# Side-chain replacements in a minibinder against a flavin reductase-like domain

A glutamate near the end of a helix marks this site on the target, a flavin reductase-like domain protein. Around it, loops and strands present a largely acidic surface, interrupted by arginines and a few hydrophobic side chains. A 64-residue minibinder lays two helices across this patch. All structures here are computed, as is every gain or loss in binding, and none has been checked by experiment.

Target sequence: MTDSPGRDEPELNETDDSTESNDRNAPLEIDPETHSGSLYRVLSSAVVPRPIAWVSTRSVDGVDNLAPYSFFTVASVEPPVLLFAPVDGAEGLKDTPRNARESGEFVVNIVTDGLEERMNETSASLPAGESEFDHAEIDRAASSVVDAPRVADAKIAFECTLRDLLDIGGSTLVLGDVRYVHLEESVTTEGKIDVNDVDAVGRLAGSLYTRTDDRFGLERPP

Starting binder sequence: NLEEIRKLLEYFMKIVRYILKKVLRRVSATSDPKVIEKLIRKFVRTIRENFEQLIKDVKKVLAQ

The predicted pose of the binder on its target:
Amino acid sequence: MTDSPGRDEPELNETDDSTESNDRNAPLEIDPETHSGSLYRVLSSAVVPRPIAWVSTRSVDGVDNLAPYSFFTVASVEPPVLLFAPVDGAEGLKDTPRNARESGEFVVNIVTDGLEERMNETSASLPAGESEFDHAEIDRAASSVVDAPRVADAKIAFECTLRDLLDIGGSTLVLGDVRYVHLEESVTTEGKIDVNDVDAVGRLAGSLYTRTDDRFGLERPP
Amino acid sequence: NLEEIRKLLEYFMKIVRYILKKVLRRVSATSDPKVIEKLIRKFVRTIRENFEQLIKDVKKVLAQ
């Protein structure tokens, strides 16, 4: 399931008139209590680059779902916990968080270079009972400790059990305890994961994504 | 509304049967008492999470 309800902002062509004459580059200020619209554009364009959780789940009916979520990060190292925050649908939870609640399990697959187009195809809305794996022709691989499958071509996957599921209002925060980690040798150097070999894809605003191959280091201050 | 509550309870029982089948399959695949205890604790937690959702859904029906 996708966060597609906000993927294409309404037509904004009628806002093309440049009628302001900023007296001196005054910053725009937004009070959410008085703003006349969603803050989605501001949040999703300013909070970038975002990592992508390509989440696979299995429903109680045995249907495998796969959808990307870019409101995603590490919540804790000890214990190891990941989180993602799907935007709720009009009638409550989307398939992914509902499957995670009902089964207690999910898998986070990391999107790396070469997977971006198929990952994007899994954001399509599908009829009930249809699997994004089949729609986007994505091969499954078996998980080790959960029932939900992994993406076979994903170089990194985290098998998770549901730790908590928190209603934030328009979104649901999903917390998962990491129970098993799959790493291809191609993302390791001397037996350790090497970020220079991961080539993760990140989300920007709208239909924009970024690669992570333009990297630089900084020395920590003393 | 009795019919809506009945449907919620039946769906909850479908979830319970699914989780039970999964836990029993996994318990039967191991003899390690620590693994078995962990599986049972996860089973209880998953049931509890779904029970809390059932209660929320029933309250919603009763408040119309």
């Amino acid at each position: 399931m996708t966060d597609s309800p906000g993927r294409d902002e309404p037509e904004l062509n009628e806002t093309d008139d440049s009628t302001e004459s900023n007296d001196r580059n005054a910053p725009l200020e937004i009070d959410p209590e008085t703003h006349s619209g969603s803050l989605y554009r501001v949040l999703s364009s300013a909070v970038v680059p975002r990592p992508i959780a390509w989440v696979s789940t299995r429903s109680v009916d045995g249907v495998d779902n796969l959808a990307p979520y870019s409101f995603f990060t590490v919540a804790s190292v000890e214990p190891p916990v990941l989180l993602f925050a799907p935007v709720d649908g009009a009638e409550g939870l989307k398939d992914t968080p509902r499957n995670a609640r009902e089964s207690g399990e999910f898998v986070v697959n990391i999107v790396t270079d070469g997977l971006e187009e198929r990952m994007n195809e899994t954001s399509a809305s599908l009829p009930a009972g249809e699997s994004e794996f089949d729609h986007a022709e994505i091969d499954r691989a078996a998980s080790s400790v959960v029932d939900a499958p992994r993406v076979a071509d994903a170089k990194i996957a985290f098998e998770c059990t549901l730790r908590d599921l928190l209603d934030i209002g328009g979104s649901t925060l999903v917390l998962g305890d990491v129970r098993y980690v799959h790493l291809e040798e191609s993302v390791t150097t001397e037996g350790k994961i090497d970020v220079n070999d991961v080539d993760a894809v990140g989300r920007l605003a709208g239909s924009l994504y970024t690669r992570t191959d333009d990297r630089f280091g900084l020395e920590r201050p003393p | 509304n009795l019919e809506e509550i009945r449907k919620l309870l039946e769906y909850f029982m479908k979830i319970v049967r699914y989780i039970l089948k999964k836990v029993l399959r996994r318990v039967s695949a191991t003899s390690d008492p620590k693994v078995i205890e962990k599986l049972i604790r996860k089973f209880v937690r998953t049931i509890r999470e779904n029970f809390e959702q059932l209660i929320k859904d029933v309250k919603k029906v009763l408040a119309q």

Each mutant is built on, and compared with, the parent sequence, meaning the best design up to that point. Replacements are always in the binder, and target residues are identified as such.

## Lys42His/Thr46Lys

The double mutant Lys42His/Thr46Lys, on helix 2, is a far poorer predicted binder. In the parent sequence, Lys42 forms a salt bridge with target Glu105 and rests against target Thr161, while Thr46 just grazes the target from Arg101 to Gly104. The mutant cannot be placed reliably, so its contacts are unknown. A long lysine may not fit at position 46, but the two effects cannot be separated.

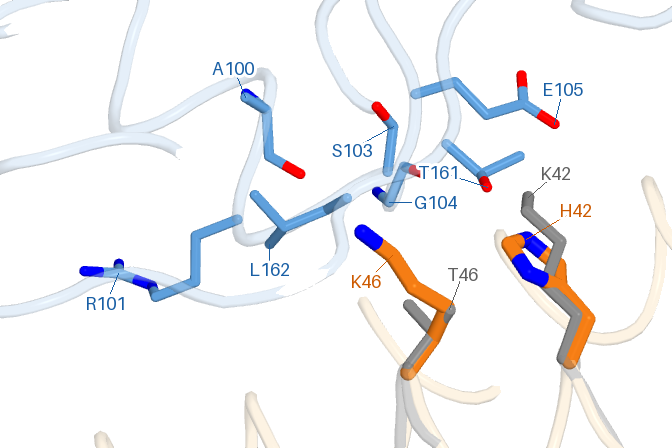
Lys42His/Thr46Lys laid onto the parent's pose, with old side chains in gray, new ones in orange and target residues, including Arg101, Gly104, Glu105 and Thr161, in blue. In every panel, a dashed line is a polar contact in that particular model; the text counts only contacts that most of the models share.

## Tyr11Gln

Tyr11Gln, on helix 1, is predicted to impair binding severely. The tyrosine lies against target Glu102, the glutamate that marks the site, and hydrogen-bonds to it. Glutamine only brushes target Val60 and Glu102. Although an amide can donate a hydrogen bond, it probably lacks the reach and broad face that the phenol ring supplies.

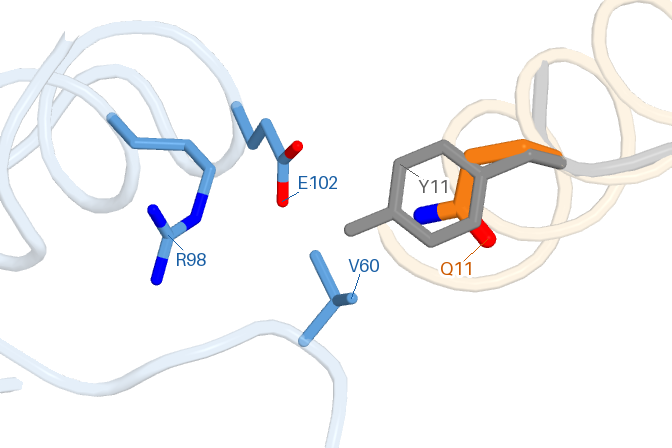
Tyr11Gln with target Val60, Arg98 and Glu102.

## Tyr18Lys

With Tyr18Lys, the design is predicted to bind much more weakly. Two turns further along helix 1, Tyr18 covers target Val60 and Ser103, whereas the lysine mutant finds no dependable binding position. Extra positive charge appears to be no substitute for the ring's packing, even on an acidic surface.

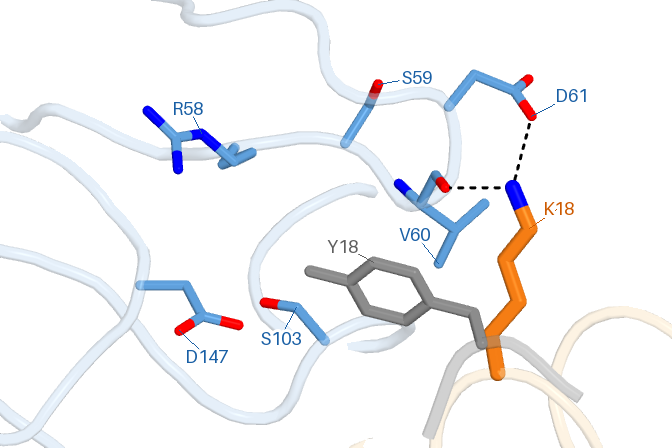
Tyr18Lys with target residues including Val60, Asp61 and Ser103.

## Arg25His/Arg26Leu

Arg25His/Arg26Leu makes a much poorer predicted binder. Both arginines, late in helix 1, form salt bridges with target Asp147, and Arg26 also pairs with target Glu105. The modelled mutant complex is too uncertain to interpret, but removing two positive charges opposite these carboxylates is a plausible cause.

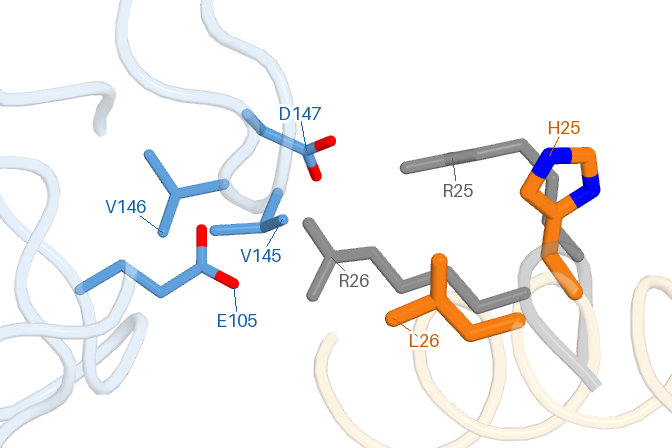
Arg25His/Arg26Leu with target Glu105, Val145, Val146 and Asp147.

## Arg25Lys

The Arg25Lys mutant is predicted to bind more weakly. Lysine keeps the charge, yet loses the salt bridge to target Asp147 and makes no lasting contact in its place. Binder Asn50 also loses its hydrogen bond to the backbone of target Glu102. Arginine's longer reach and forked guanidinium group seem to matter here.

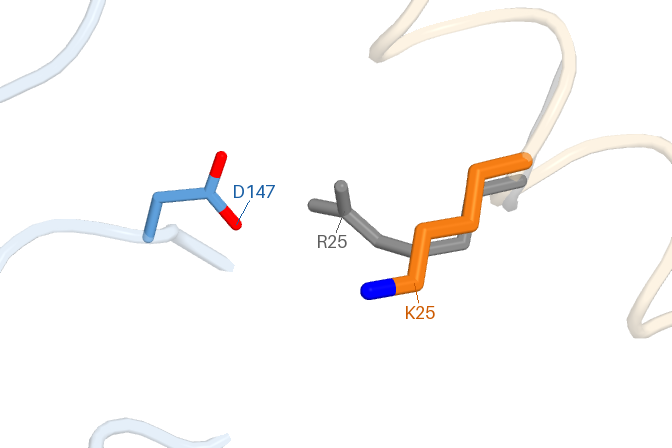
Arg25Lys with target Asp147.

## Lys22Arg

Lys22Arg, on helix 1, is predicted to improve binding and enters the parent sequence. Both side chains hydrogen-bond to the backbone of target Ser103, form a salt bridge with target Glu105, and lie against target Glu105 and Asp147. Elsewhere, binder Asn50 gains packing with target Glu102, Tyr18 loses it with target Ser103, and Lys38 is no longer close to target Arg179. The contacts offer no clear explanation, though arginine may make the same bonds with better geometry.

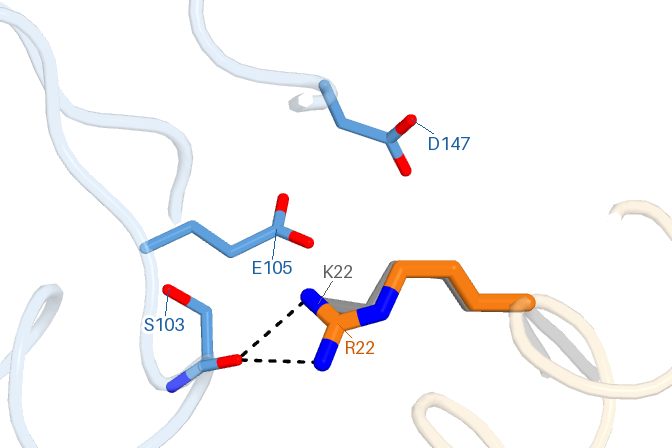
Lys22Arg with target Ser103, Glu105 and Asp147.

## Glu49Phe

Glu49Phe, on helix 2, gives a better predicted binder and is carried forward. The glutamate sits near target Asp164, putting two negative charges together, whereas phenylalanine settles against target Leu162 and Asp164. Binder Lys42 also pairs with target Glu105 in this model, away from target Arg179. The gain probably combines relief of repulsion with new packing.

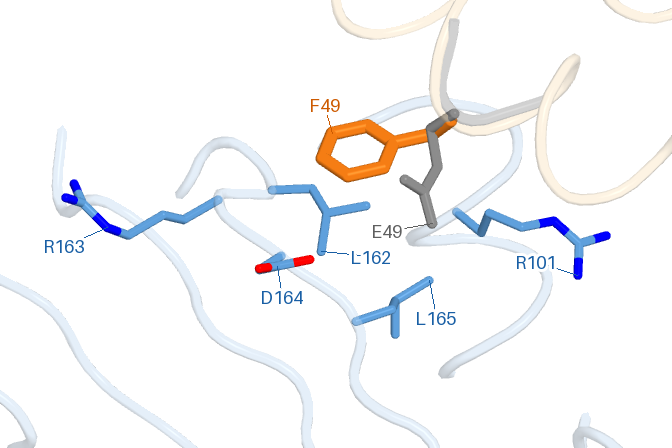
Glu49Phe with target Arg101 and the strand from Leu162 to Leu165.

## Arg25Tyr

Arg25Tyr is predicted to impair binding. Like lysine, tyrosine gives up the salt bridge to target Asp147 and finds no stable partner. Binder Asn50 picks up a hydrogen bond and packing with target Arg101, but these apparently do not compensate.

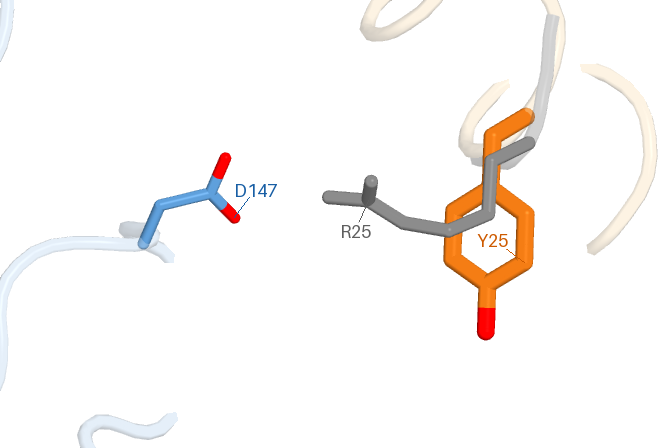
Arg25Tyr with target Asp147.

## Arg22His

Arg22His leaves the design a far poorer predicted binder. Histidine touches and hydrogen-bonds to target Asp147, but forfeits arginine's bonds to the target's Ser103 backbone and Glu105 side chain. Binder Asn50 also loses its hydrogen bond to the backbone of target Glu102. A short, mostly neutral ring presumably cannot serve both partners as arginine or lysine does.

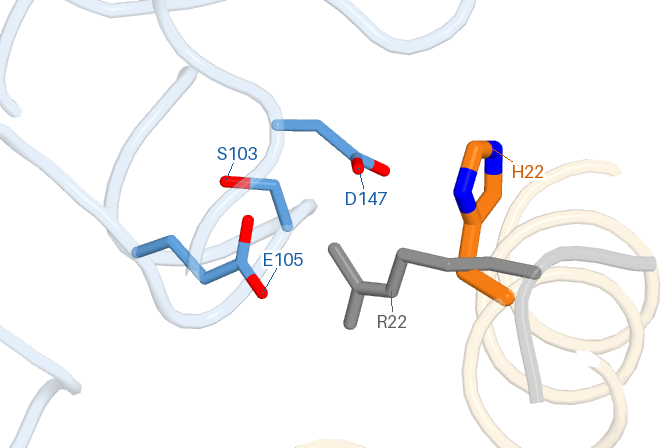
Arg22His with target Ser103, Glu105 and Asp147.

## Ile19Asn/Lys42Asp

With one replacement on each helix, Ile19Asn/Lys42Asp is predicted to bind more tightly and becomes the parent sequence. Ile19 hardly reaches target Glu102, while Asn19 hydrogen-bonds to its backbone. The charge reversal at position 42 trades a salt bridge with target Glu105 for one with target Arg179. That may be affordable because binder Arg22 and Arg26 already engage the glutamate.

Nearby, binder Thr46 settles against target Gly104 and Lys38 against target Arg179, while Asn50 loses its bond to the backbone of target Glu102. Neither replacement is tested alone, so the credit belongs to the pair.

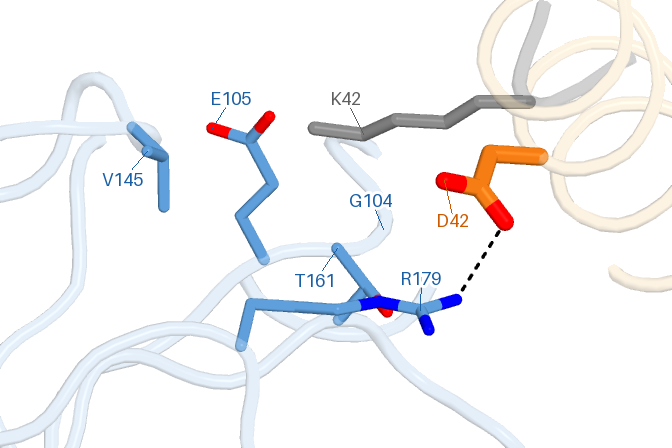
Lys42Asp with target residues including Glu105, Thr161 and Arg179.

## Arg26Phe

The Arg26Phe mutant is a poorer predicted binder. Phenylalanine does find a surface, lying across target Val145, Val146 and Asp147, but the salt bridges to target Glu105 and Asp147 are gone. Charge pairing seems to be worth more here than covering the valines.

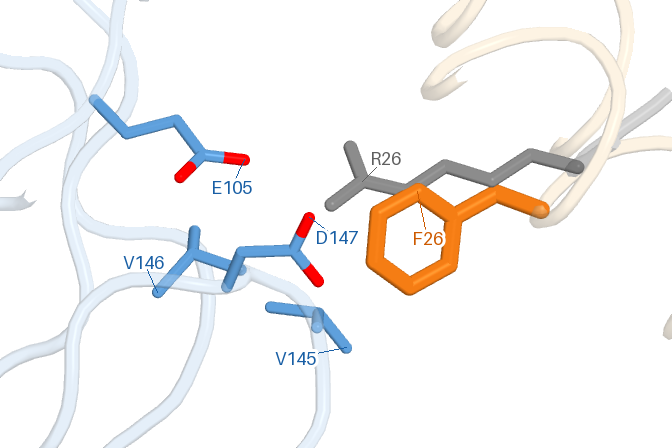
Arg26Phe with target Glu105, Val145, Val146 and Asp147.

## Arg25Ile/Asn50Glu

Together, Arg25Ile/Asn50Glu are predicted to impair binding greatly. Ile25 loses the link to target Asp147 and gains no persistent contact. On helix 2, Asn50 hydrogen-bonds to both the backbone and side chain of target Arg101. Glu50 forms a salt bridge with that arginine instead, but also presses against the negatively charged target Glu102, and binder Thr46 comes away from target Gly104. Both replacements may contribute to the loss.

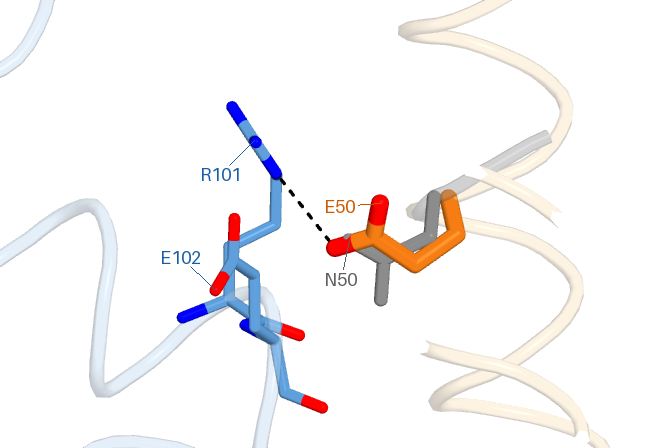
Asn50Glu with target Arg101 and Glu102.

## Lys38Arg

Lys38Arg, on helix 2, leaves predicted binding about the same, and lysine is retained. Either side chain leans against target Arg179, so the like-charge pairing persists. New contacts from binder Asp42 to target Thr161 and from Phe49 to target Leu165 bring no evident benefit.

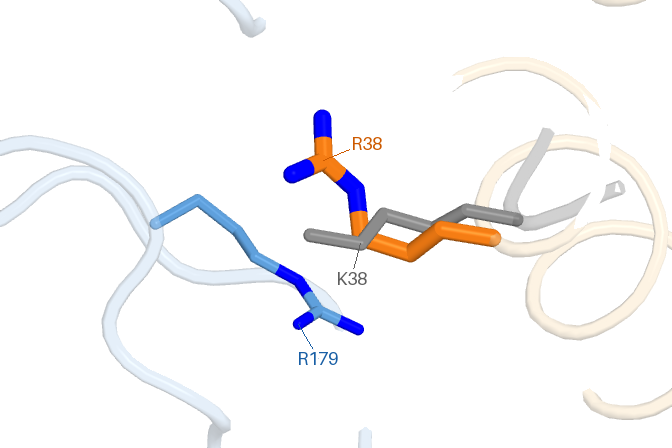
Lys38Arg with target Arg179.

## Lys14Tyr

Lys14Tyr, on helix 1, is predicted to bind about as tightly as the parent sequence and is not carried forward. Lysine's salt bridge with target Asp61 becomes a hydrogen bond, and the ring rests on target Val60. Binder Ile15 also meets that valine, and Asp42 engages target Thr161. The lost and gained interactions appear to balance.

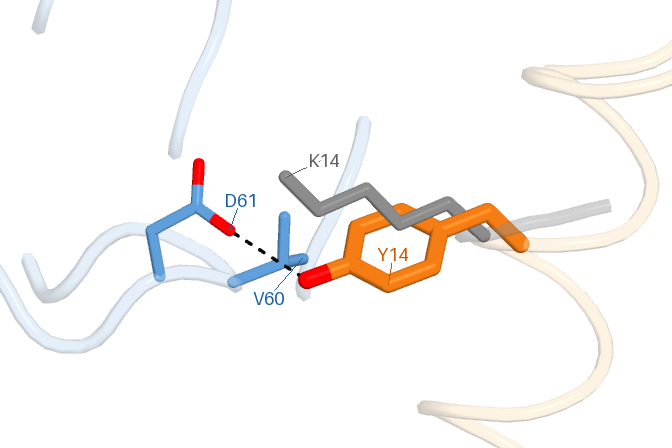
Lys14Tyr with target Val60 and Asp61.

## Tyr18Gln/Asn50Gly

The Tyr18Gln/Asn50Gly mutant is predicted to bind more weakly. Glutamine only skims target Val60, where tyrosine covers both it and target Ser103, and glycine loses the hydrogen bonds to target Arg101. Binder Phe49 also parts from target Arg163, although Thr46 gains contact with target Ser103. Either replacement could be responsible, and glycine may also loosen helix 2.

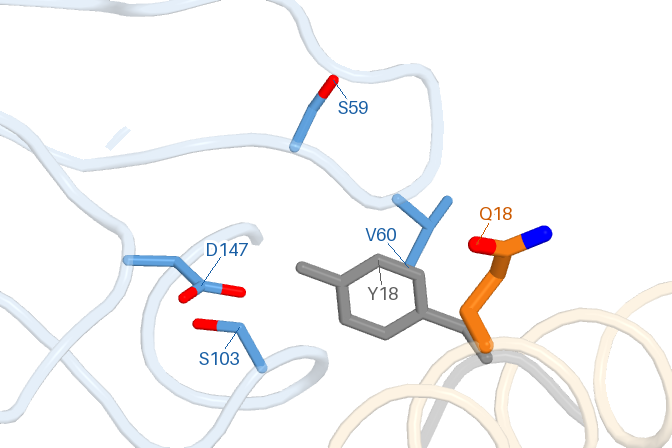
Tyr18Gln with target Ser59, Val60, Ser103 and Asp147.

## Ile19Asn/Lys22Arg/Lys42Asp/Glu49Phe

The best design of the series carries Ile19Asn/Lys22Arg/Lys42Asp/Glu49Phe. It is predicted to bind far more tightly than the starting sequence, and its interface is modelled with confidence.

Final binder sequence: NLEEIRKLLEYFMKIVRYNLKRVLRRVSATSDPKVIEKLIRDFVRTIRFNFEQLIKDVKKVLAQ

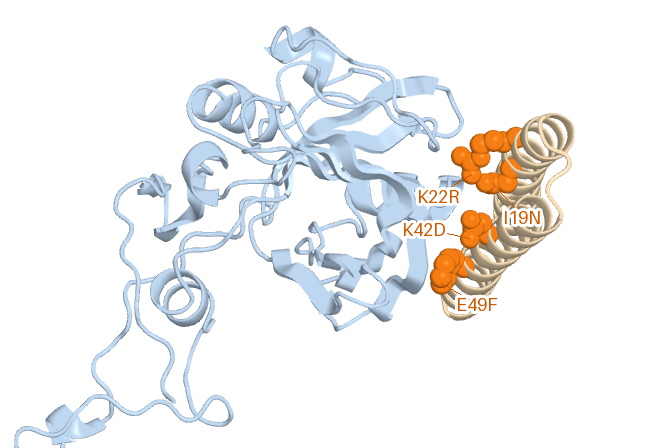
The final complex, with the target in pale blue, the binder in pale orange and the side chains that differ from the start as orange spheres.

## What this target wants from a binder

On helix 1, the predictions favor tyrosines at positions 11 and 18, the first against target Glu102 and the second over target Val60 and Ser103. They also favor arginines at 22, 25 and 26, facing target Glu105 and Asp147, with arginine preferred even to lysine at 22 and 25. Position 14 accepts either lysine or tyrosine beside target Asp61.

On helix 2, they favor phenylalanine at 49, against the target strand from Leu162 to Asp164. Aspartate at 42, opposite target Arg179, is favored jointly with asparagine at 19, which bonds to the target backbone. Asn50 seems worth keeping for its bonds to target Arg101, though it is changed only in double mutants. Binder Arg45 and Gln53 contact target Asp177 and Arg101 respectively but are untested, and position 38 takes lysine or arginine about equally.

The predictions argue against trading the tyrosines for flexible polar side chains, giving up the arginine salt bridges for hydrophobic or aromatic residues, and placing a carboxylate beside target Asp164 or, less certainly, target Glu102.